The site on bacterial 8-oxo-dGTP diphosphatase posed a problem of mixed charge: glutamates and lysines lay among polar loops, and a binder had to compensate for the water it displaced from them. All structures were predicted, and every binding outcome was computed from those models rather than measured.

Target sequence: MIEYTQRKNEMKRNVNIIVVFNQNKSKVLMCKRKKAPFKGLYNFVGGKIEPNEDHLQAAYRELAEETNISKTDIELIHFMDFTYYLDDTLLETYIGTLSTNVDIHGEENQLAWIKLTDDFKDLNRFAGNGNIYHILKEISLMMPF

Starting antibody Fv: VH: QVQLQESGPGLVKPSETLSLTCTVSGFLVISYNLHWVRQAPGKGLEWLGVIFNSGKTVYNTPFTSRLTISVDTSKNQFSLKLSSVTAADTAVYYCARSGKKYLLHWGQGTLVTVSS VL: EIVLTQSPDFQSVTPKEKVTITCRASQSVDDELHWYQQKPDQSPKLLIKHGDDLQSGIPSRFSGSGSGTDFTLTINSLEAEDAATYYCQQYDDFPVTFGQGTKLEIK

Backbone model:
């Protein structure tokens, strides 16, 4: 999975996700998708990186736009990249833990705190055909809580 | 509530520098990508440029030598300077905030007239 | 630079009729095409984002469709307050560009 780094600068689409843990790291922030595929299912916050945009700053911008979490509430760390060669897509994953309880809201998406003990393999609740489970698993293996 | 408000002189002499400030409330300028757009009287909308939340700028091609967009984080403002103006720069100037590559929040606009 | 061409430039329309405005991009912009309404002496107002996503607070008589190069804004039953100029805008690549505008008047 880490092998993809050598080709990431050539990808046509650059997108990110931001995995936000609550202060005590018992829950992860998710939003319901409004569009197919996976309409009505939970996904991480994220979006497209703009041309010429600094990638870490893009993650902060996406988080602010979708949740009202600002740079002063959280420190984001670039965790991992996934390259989807058939779709010509680079997915960048960022993680962070809220330093305090923050009033979370997004007008465009329904937001929810999901317990980390939930079944993230449940494709009736979670988008990405298992990617959400795999990403959370990779985080747990590499960054002990 | 998100608000943006343009301010600056409404009359500028040819060859001088047009200078505008956008004062914002309800958000921090350091967290968003911020734009200037203008509209000459009776004409369409013309994008001038963006300043990213990193401080990096991208300007529309005709303006690369004359345009400066900058941020003042202490005042929570961003600004436009357009040098060497002519009558062709007479327009209503808007500041705007983008999200997901669309411009949802706009200022009310301010008319700047370039006249001797 | 991505050129957006709107059609028509101008249309005079009877209330309650259906209005269709098209926007053609000189190259694919995926779904990064958005529609704005501008009334005289006002700033532009976002109507439709990403081709077909109706902005919160916009009446349901407005809808958008298309992807790639061909996009359509539809007003399904025109009301007098819809007299305005309409712009499409792409943000797929810099510079950000707008269509030339479509002015709607009410008969």
């Amino acid at each position: 999975m880490i092998e993809y780094t050598q080709r990431k600068n050539e990808m046509k689409r650059n997108v990110n996700i931001i995995v936000v843990f609550n202060q005590n790291k018992s829950k992860v922030l998710m939003c319901k998708r409004k569009k197919a595929p996976f309409k009505g299912l939970y996904n991480f916050v994220g979006g497209k990186i703009e041309p010429n945009e600094d990638h870490l700053q893009a993650a902060y911008r996406e988080l602010a736009e979708e949740t009202n979490i600002s740079k002063t509430d959280i420190e984001l760390i670039h965790f991992m990249d996934f390259t989807y060669y058939l779709d010509d897509t680079l997915l960048e994953t960022y993680i962070g833990t809220l330093s305090t309880n923050v009033d979370i809201h997004g007008e465009e998406n329904q937001l929810a705190w999901i317990k980390l003990t939930d079944d993230f393999k449940d494709l009736n609740r979670f988008a990405g055909n298992g990617n959400i489970y795999h990403i959370l698993k990779e985080i747990s293996l590499m960054m002990p809580f | 509530q998100v608000q943006l408000q343009e301010s600056g002189p409404g009359l500028v002499k040819p060859s001088e520098t047009l200078s505008l400030t956008c004062t914002v409330s309800g958000f921090l300028v350091i967290s968003y990508n911020l734009h200037w757009v203008r509209q000459a009287p009776g004409k369409g909308l013309e994008w001038l440029g963006v300043i990213f939340n990193s401080g990096k700028t991208v300007y529309n091609t005709p303006f690369t030598s004359r345009l400066t967009i900058s941020v003042d984080t202490s005042k929570n403002q961003f600004s436009l300077k357009l040098s060497s103006v002519t009558a062709a720069d007479t327009a209503v100037y808007y500041c705007a905030r983008s999200g997901k590559k669309y411009l949802l929040h706009w200022g009310q606009g301010t008319l700047v007239t370039v006249s001797s | 630079e991505i050129v957006l061409t709107q059609s028509p430039d101008f249309q005079s329309v009877t209330p309650k009729e259906k209005v269709t405005i098209t926007c053609r991009a000189s190259q694919s912009v995926d779904d990064e095409l958005h529609w704005y309404q501008q009334k005289p002496d006002q700033s532009p107002k976002l109507l439709i984002k990403h081709g077909d996503d109706l902005q919160s607070g916009i009446p349901s008589r407005f809808s958008g469709s298309g992807s790639g190069t061909d996009f359509t804004l539809t007003i399904n039953s025109l009301e007098a307050e819809d007299a305005a100029t309409y712009y499409c805008q792409q943000y797929d690549d810099f510079p950000v560009t707008f269509g030339q505008g479509t002015k709607l008047e009410i008969k």

Binder residues are marked HC (heavy chain) or LC (light chain) and numbered sequentially along each chain; unmarked residues belong to the target. Each replacement was compared with the parent, the best design at that point.

## Round 1

HC Lys101Arg was predicted to be beneficial and was carried forward. Both side chains at this CDR-H3 position lay against Glu50, but arginine added a hydrogen bond to the Ile49 backbone, probably through the longer reach of its guanidinium group.

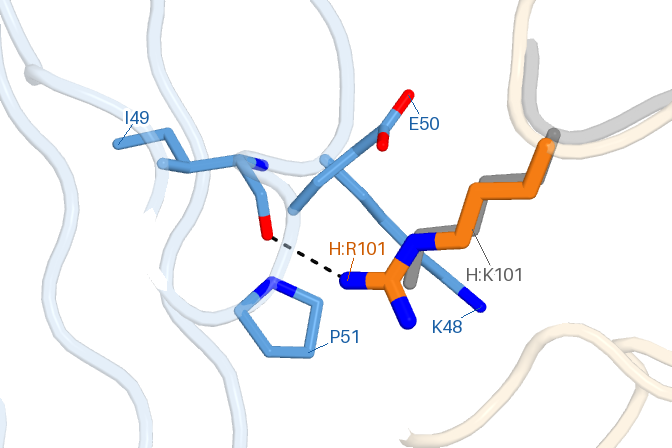
HC Lys101Arg beside Ile49 and Glu50, with the old side chain gray, the new one orange and target residues blue. Each close-up shows one of several predicted models, with close polar atoms joined by dashes; the description keeps to bonds found in a majority of the models.

## Round 2

HC Phe52Tyr ranked lower than the parent. In CDR-H2, phenylalanine had rested against Glu50, Asn52 and Glu53. Tyrosine hydrogen-bonded to the Pro51 backbone but gave up Asn52, while LC Asp30 lost a salt bridge to Arg13. These losses apparently outweighed the new bond.

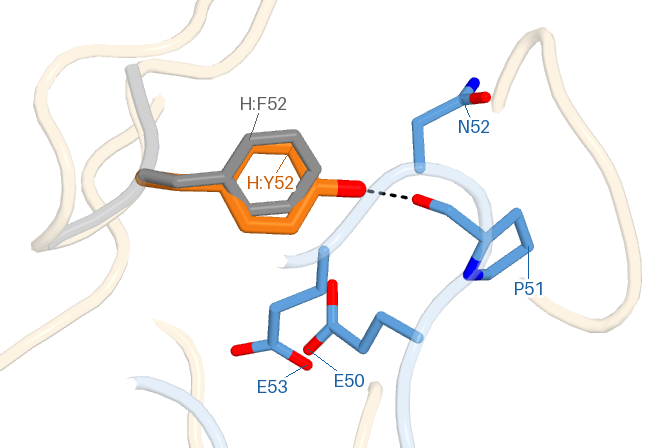
HC Phe52Tyr with Glu50, Pro51, Asn52 and Glu53.

## Round 3

LC Glu32Gln was expected to reduce affinity and was discarded. The CDR-L1 glutamate had formed a salt bridge with Lys48, which the neutral amide only grazed. The bridge between LC Asp30 and Arg13 also disappeared.

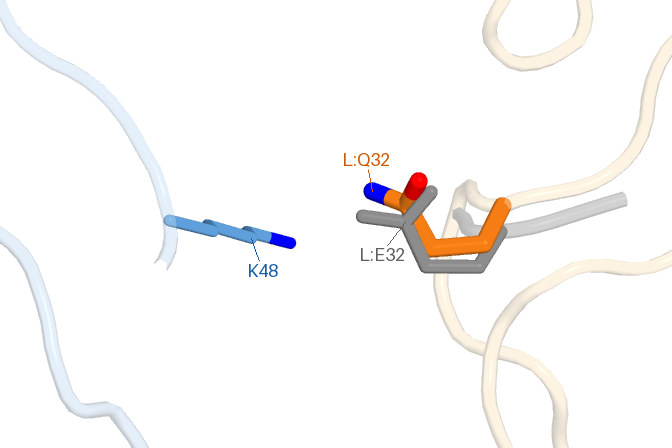
LC Glu32Gln beside Lys48.

## Round 4

Predicted binding improved with HC Phe52Arg, which entered the parent. Arginine kept the Glu53 contact, formed a salt bridge with Glu50 and hydrogen-bonded to the backbones of Pro51 and Asn52. A cationic donor seemed to suit this acidic loop better than an aromatic ring.

Elsewhere, HC Tyr32 gained a hydrogen bond to Asn68, HC Lys100 met Glu108 and HC Leu104 met Glu107. HC Asn33 released Glu53 and Arg61, and HC Lys56 lost its bond to the Asn52 backbone.

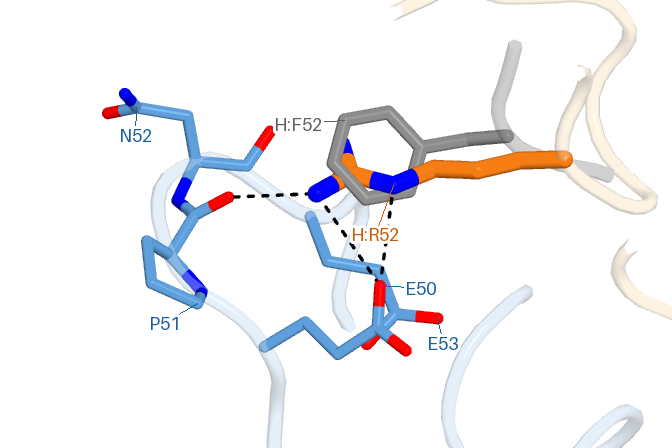
HC Phe52Arg with Glu50, Pro51, Asn52 and Glu53.

## Round 5

HC Leu28Asp was predicted to be neutral and was not retained. The CDR-H1 leucine had only skimmed Ser70 and Thr72. Aspartate hydrogen-bonded to Ser70, perhaps gaining just enough to offset its desolvation.

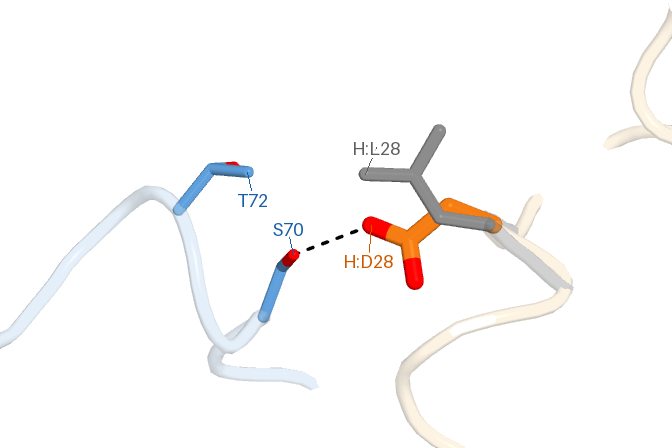
HC Leu28Asp near Ser70 and Thr72.

## Round 6

HC Ser31Tyr was computed to be strongly unfavorable. This CDR-H1 serine had hydrogen-bonded to Ser70 and the Lys71 backbone, whereas tyrosine merely leaned on both residues. Backbone bonds from HC Ile30 and HC Asn53 to Lys71 vanished, as did the HC Leu104 contact with Glu107, suggesting that the bulky ring displaced the binder.

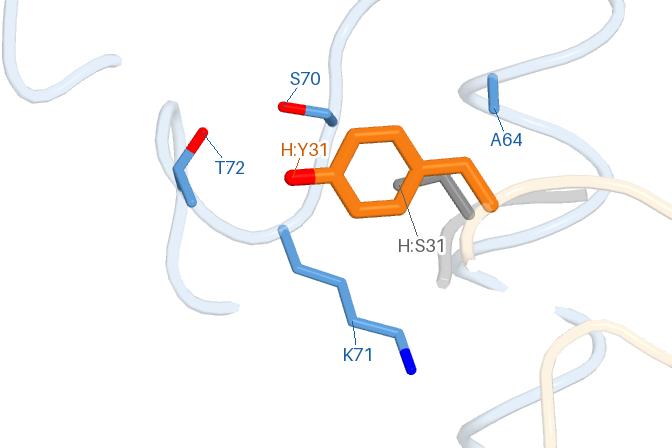
HC Ser31Tyr with Ala64, Ser70, Lys71 and Thr72.

## Round 7

HC Asn53Leu reduced predicted binding. Leucine preserved this CDR-H2 position's main-chain bond to Lys71 but traded a hydrogen bond to the Gln57 backbone for packing against Tyr60 and Arg61. LC Asp31 also lost its salt bridge to Lys35. Nonpolar contact appeared to be a poor substitute for the amide's bond.

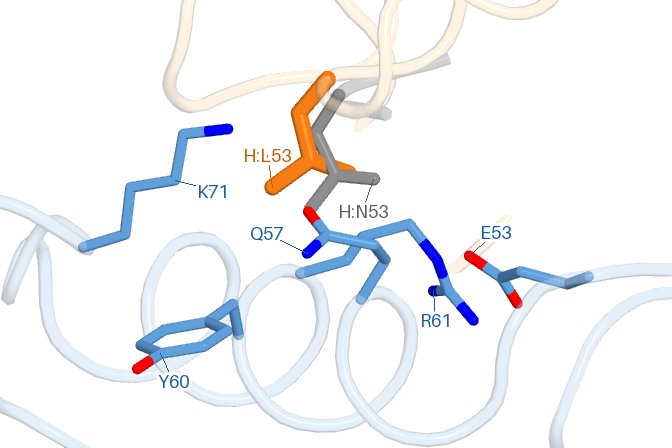
HC Asn53Leu among Gln57, Tyr60, Arg61 and Lys71.

## Round 8

LC Asp52Thr left predicted binding unchanged, and the parent stood. The CDR-L2 salt bridge to Lys35 was lost, along with contact between LC Lys49 and Glu108. LC Asp53 settled against Lys35, possibly compensating.

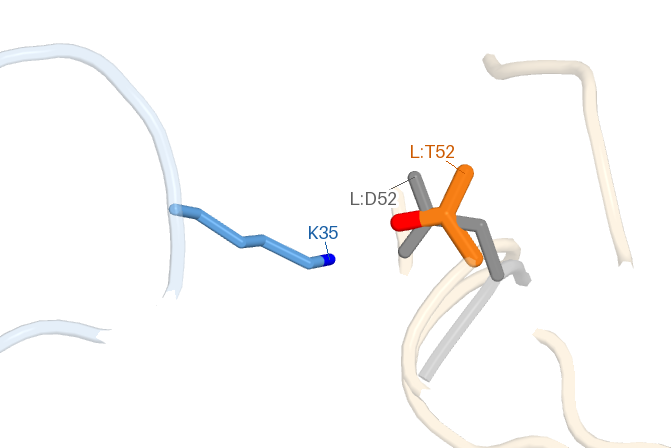
LC Asp52Thr beside Lys35.

## Round 9

HC Asn53Ser ranked far lower. The main-chain bond to Lys71 survived, but packing against that lysine and the hydrogen bond to the Gln57 backbone did not. Although polar, serine was presumably too short to bridge the gap.

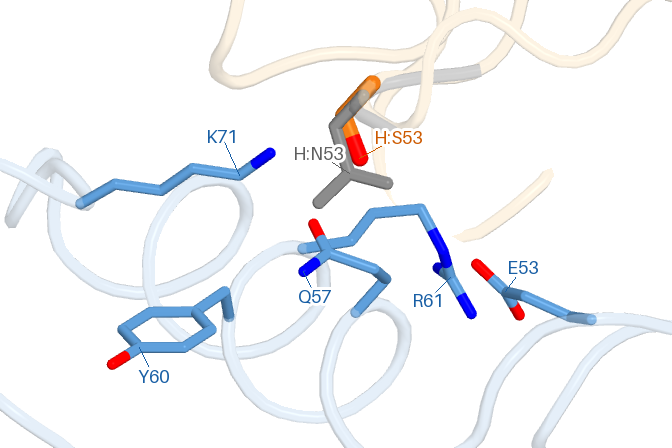
HC Asn53Ser among Gln57, Tyr60, Arg61 and Lys71.

## Round 10

HC Leu104His was predicted to be deleterious. In CDR-H3, packing against Glu107 gave way to a hydrogen bond. HC Arg97 gained a salt bridge to Glu65, HC Gly99 bonded to Arg61, and HC Lys100 shifted its packing from Glu108 to Glu62. However, HC Tyr32 lost Asn68 and LC Asp31 lost Lys35. These mixed changes did not clearly explain the result.

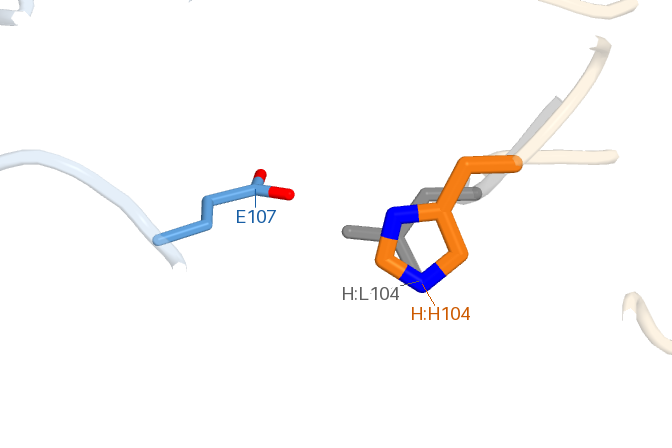
HC Leu104His beside Glu107.

## Round 11

HC Asn53Tyr was expected to reduce affinity sharply. The hydrogen bonds to Gln57 and Lys71 both disappeared, leaving only marginal contact with Lys71. HC Ile30 also lost its Lys71 bond, and HC Leu104 and HC His105 withdrew from Glu107. The ring was probably too large for this position.

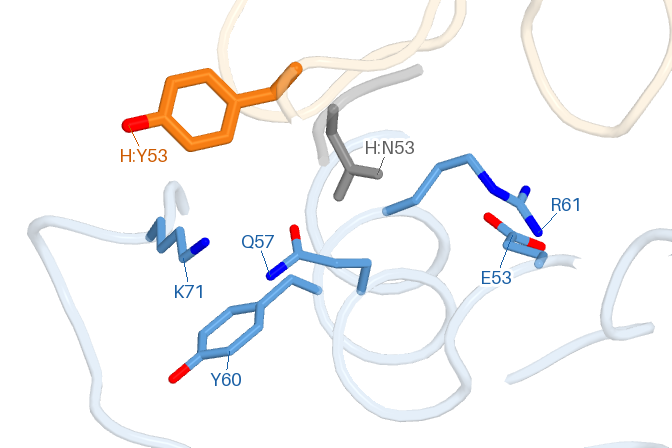
HC Asn53Tyr among Gln57, Tyr60, Arg61 and Lys71.

## Round 12

HC Leu104Arg ranked level with the parent and was not adopted. Despite its complementary charge, arginine scarcely reached Glu107, where leucine had rested, and HC His105 lost its packing there too. Why these losses cost so little was unclear.

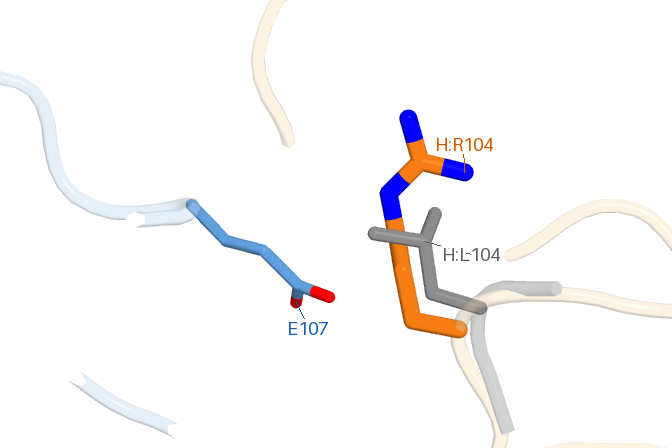
HC Leu104Arg beside Glu107.

## Round 13

HC Ser31Asp was computed to be favorable and joined the parent. Aspartate maintained serine's hydrogen bonds to Ser70 and the Lys71 backbone while fitting more closely against Ser70. Unlike tyrosine, it seemed compact enough to add contact without disrupting the polar network.

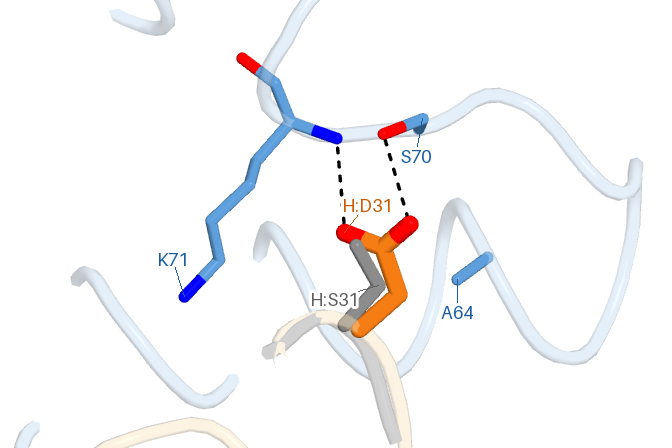
HC Ser31Asp with Ala64, Ser70 and Lys71.

## Round 14

With HC Arg52Asp, predicted binding was reduced. The Glu50 salt bridge and the bonds to the Pro51 and Asn52 backbones were lost, leaving a short carboxylate that brushed Glu53 and was probably repelled by the acidic loop. Neighboring HC residues gained contacts with Asn52, Glu53 and Gln57, while others lost contacts with Asn68 and Glu108.

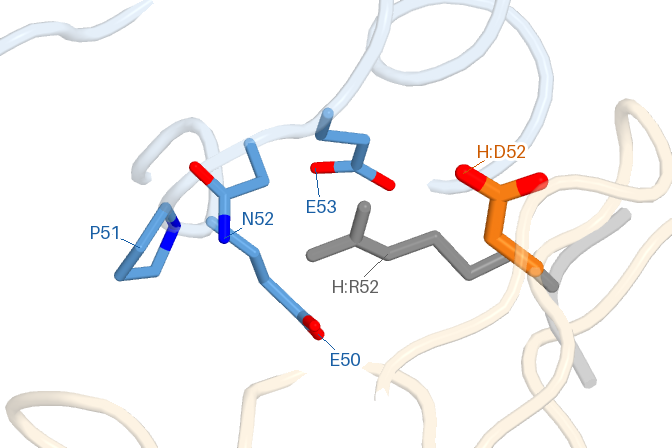
HC Arg52Asp with Glu50, Pro51, Asn52 and Glu53.

## Round 15

LC Glu32Asp was predicted to be neutral and was not kept. The shorter acid lost the Lys48 salt bridge, and HC Arg101 moved from Ile49 and Glu50 onto Lys48. Glutamine had fared worse in an earlier parent, so negative charge may have mattered more than the bridge itself.

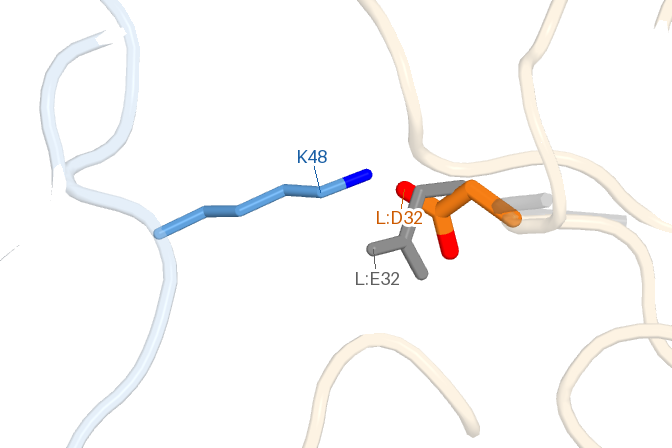
LC Glu32Asp beside Lys48.

## Final design and site preferences

The best design combined HC Ser31Asp/Phe52Arg/Lys101Arg and ranked far higher than the start, with a confidently predicted interface.

Final sequence: VH: QVQLQESGPGLVKPSETLSLTCTVSGFLVIDYNLHWVRQAPGKGLEWLGVIRNSGKTVYNTPFTSRLTISVDTSKNQFSLKLSSVTAADTAVYYCARSGKRYLLHWGQGTLVTVSS VL: EIVLTQSPDFQSVTPKEKVTITCRASQSVDDELHWYQQKPDQSPKLLIKHGDDLQSGIPSRFSGSGSGTDFTLTINSLEAEDAATYYCQQYDDFPVTFGQGTKLEIK

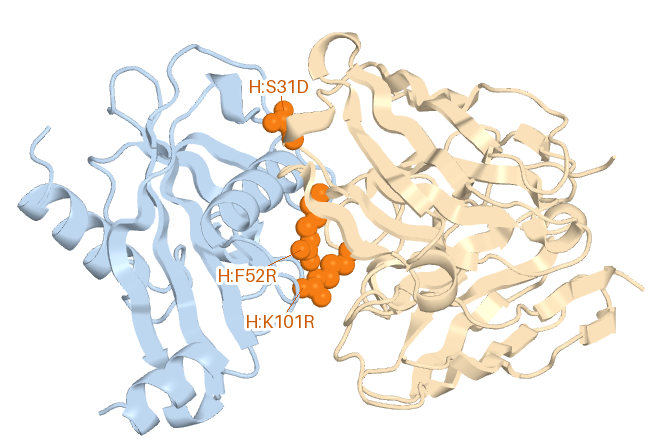
The final complex, with the target pale blue, the binder pale orange and side chains that differ from the start as orange spheres.

The predictions favored cationic heavy-chain donors facing the target's glutamates and nearby backbone: HC Arg52 and HC Arg101 around Glu50, alongside the unvaried HC Lys100 at Glu62 and Glu66. Around Gln57, Ser70 and Lys71, they favored compact hydrogen-bonding residues, namely HC Asp31 and HC Asn53. Light-chain acids faced Lys34, Lys35 and Lys48, with either acid tolerated at LC 32 and the charge at LC 52 dispensable.

The models disfavored tyrosine at HC 31, 52 or 53, leucine or serine at HC 53, aspartate at HC 52, histidine at HC 104 and glutamine at LC 32. An added hydrogen bond did not reliably improve predicted binding; the favored replacements added interactions while keeping that position's existing partners.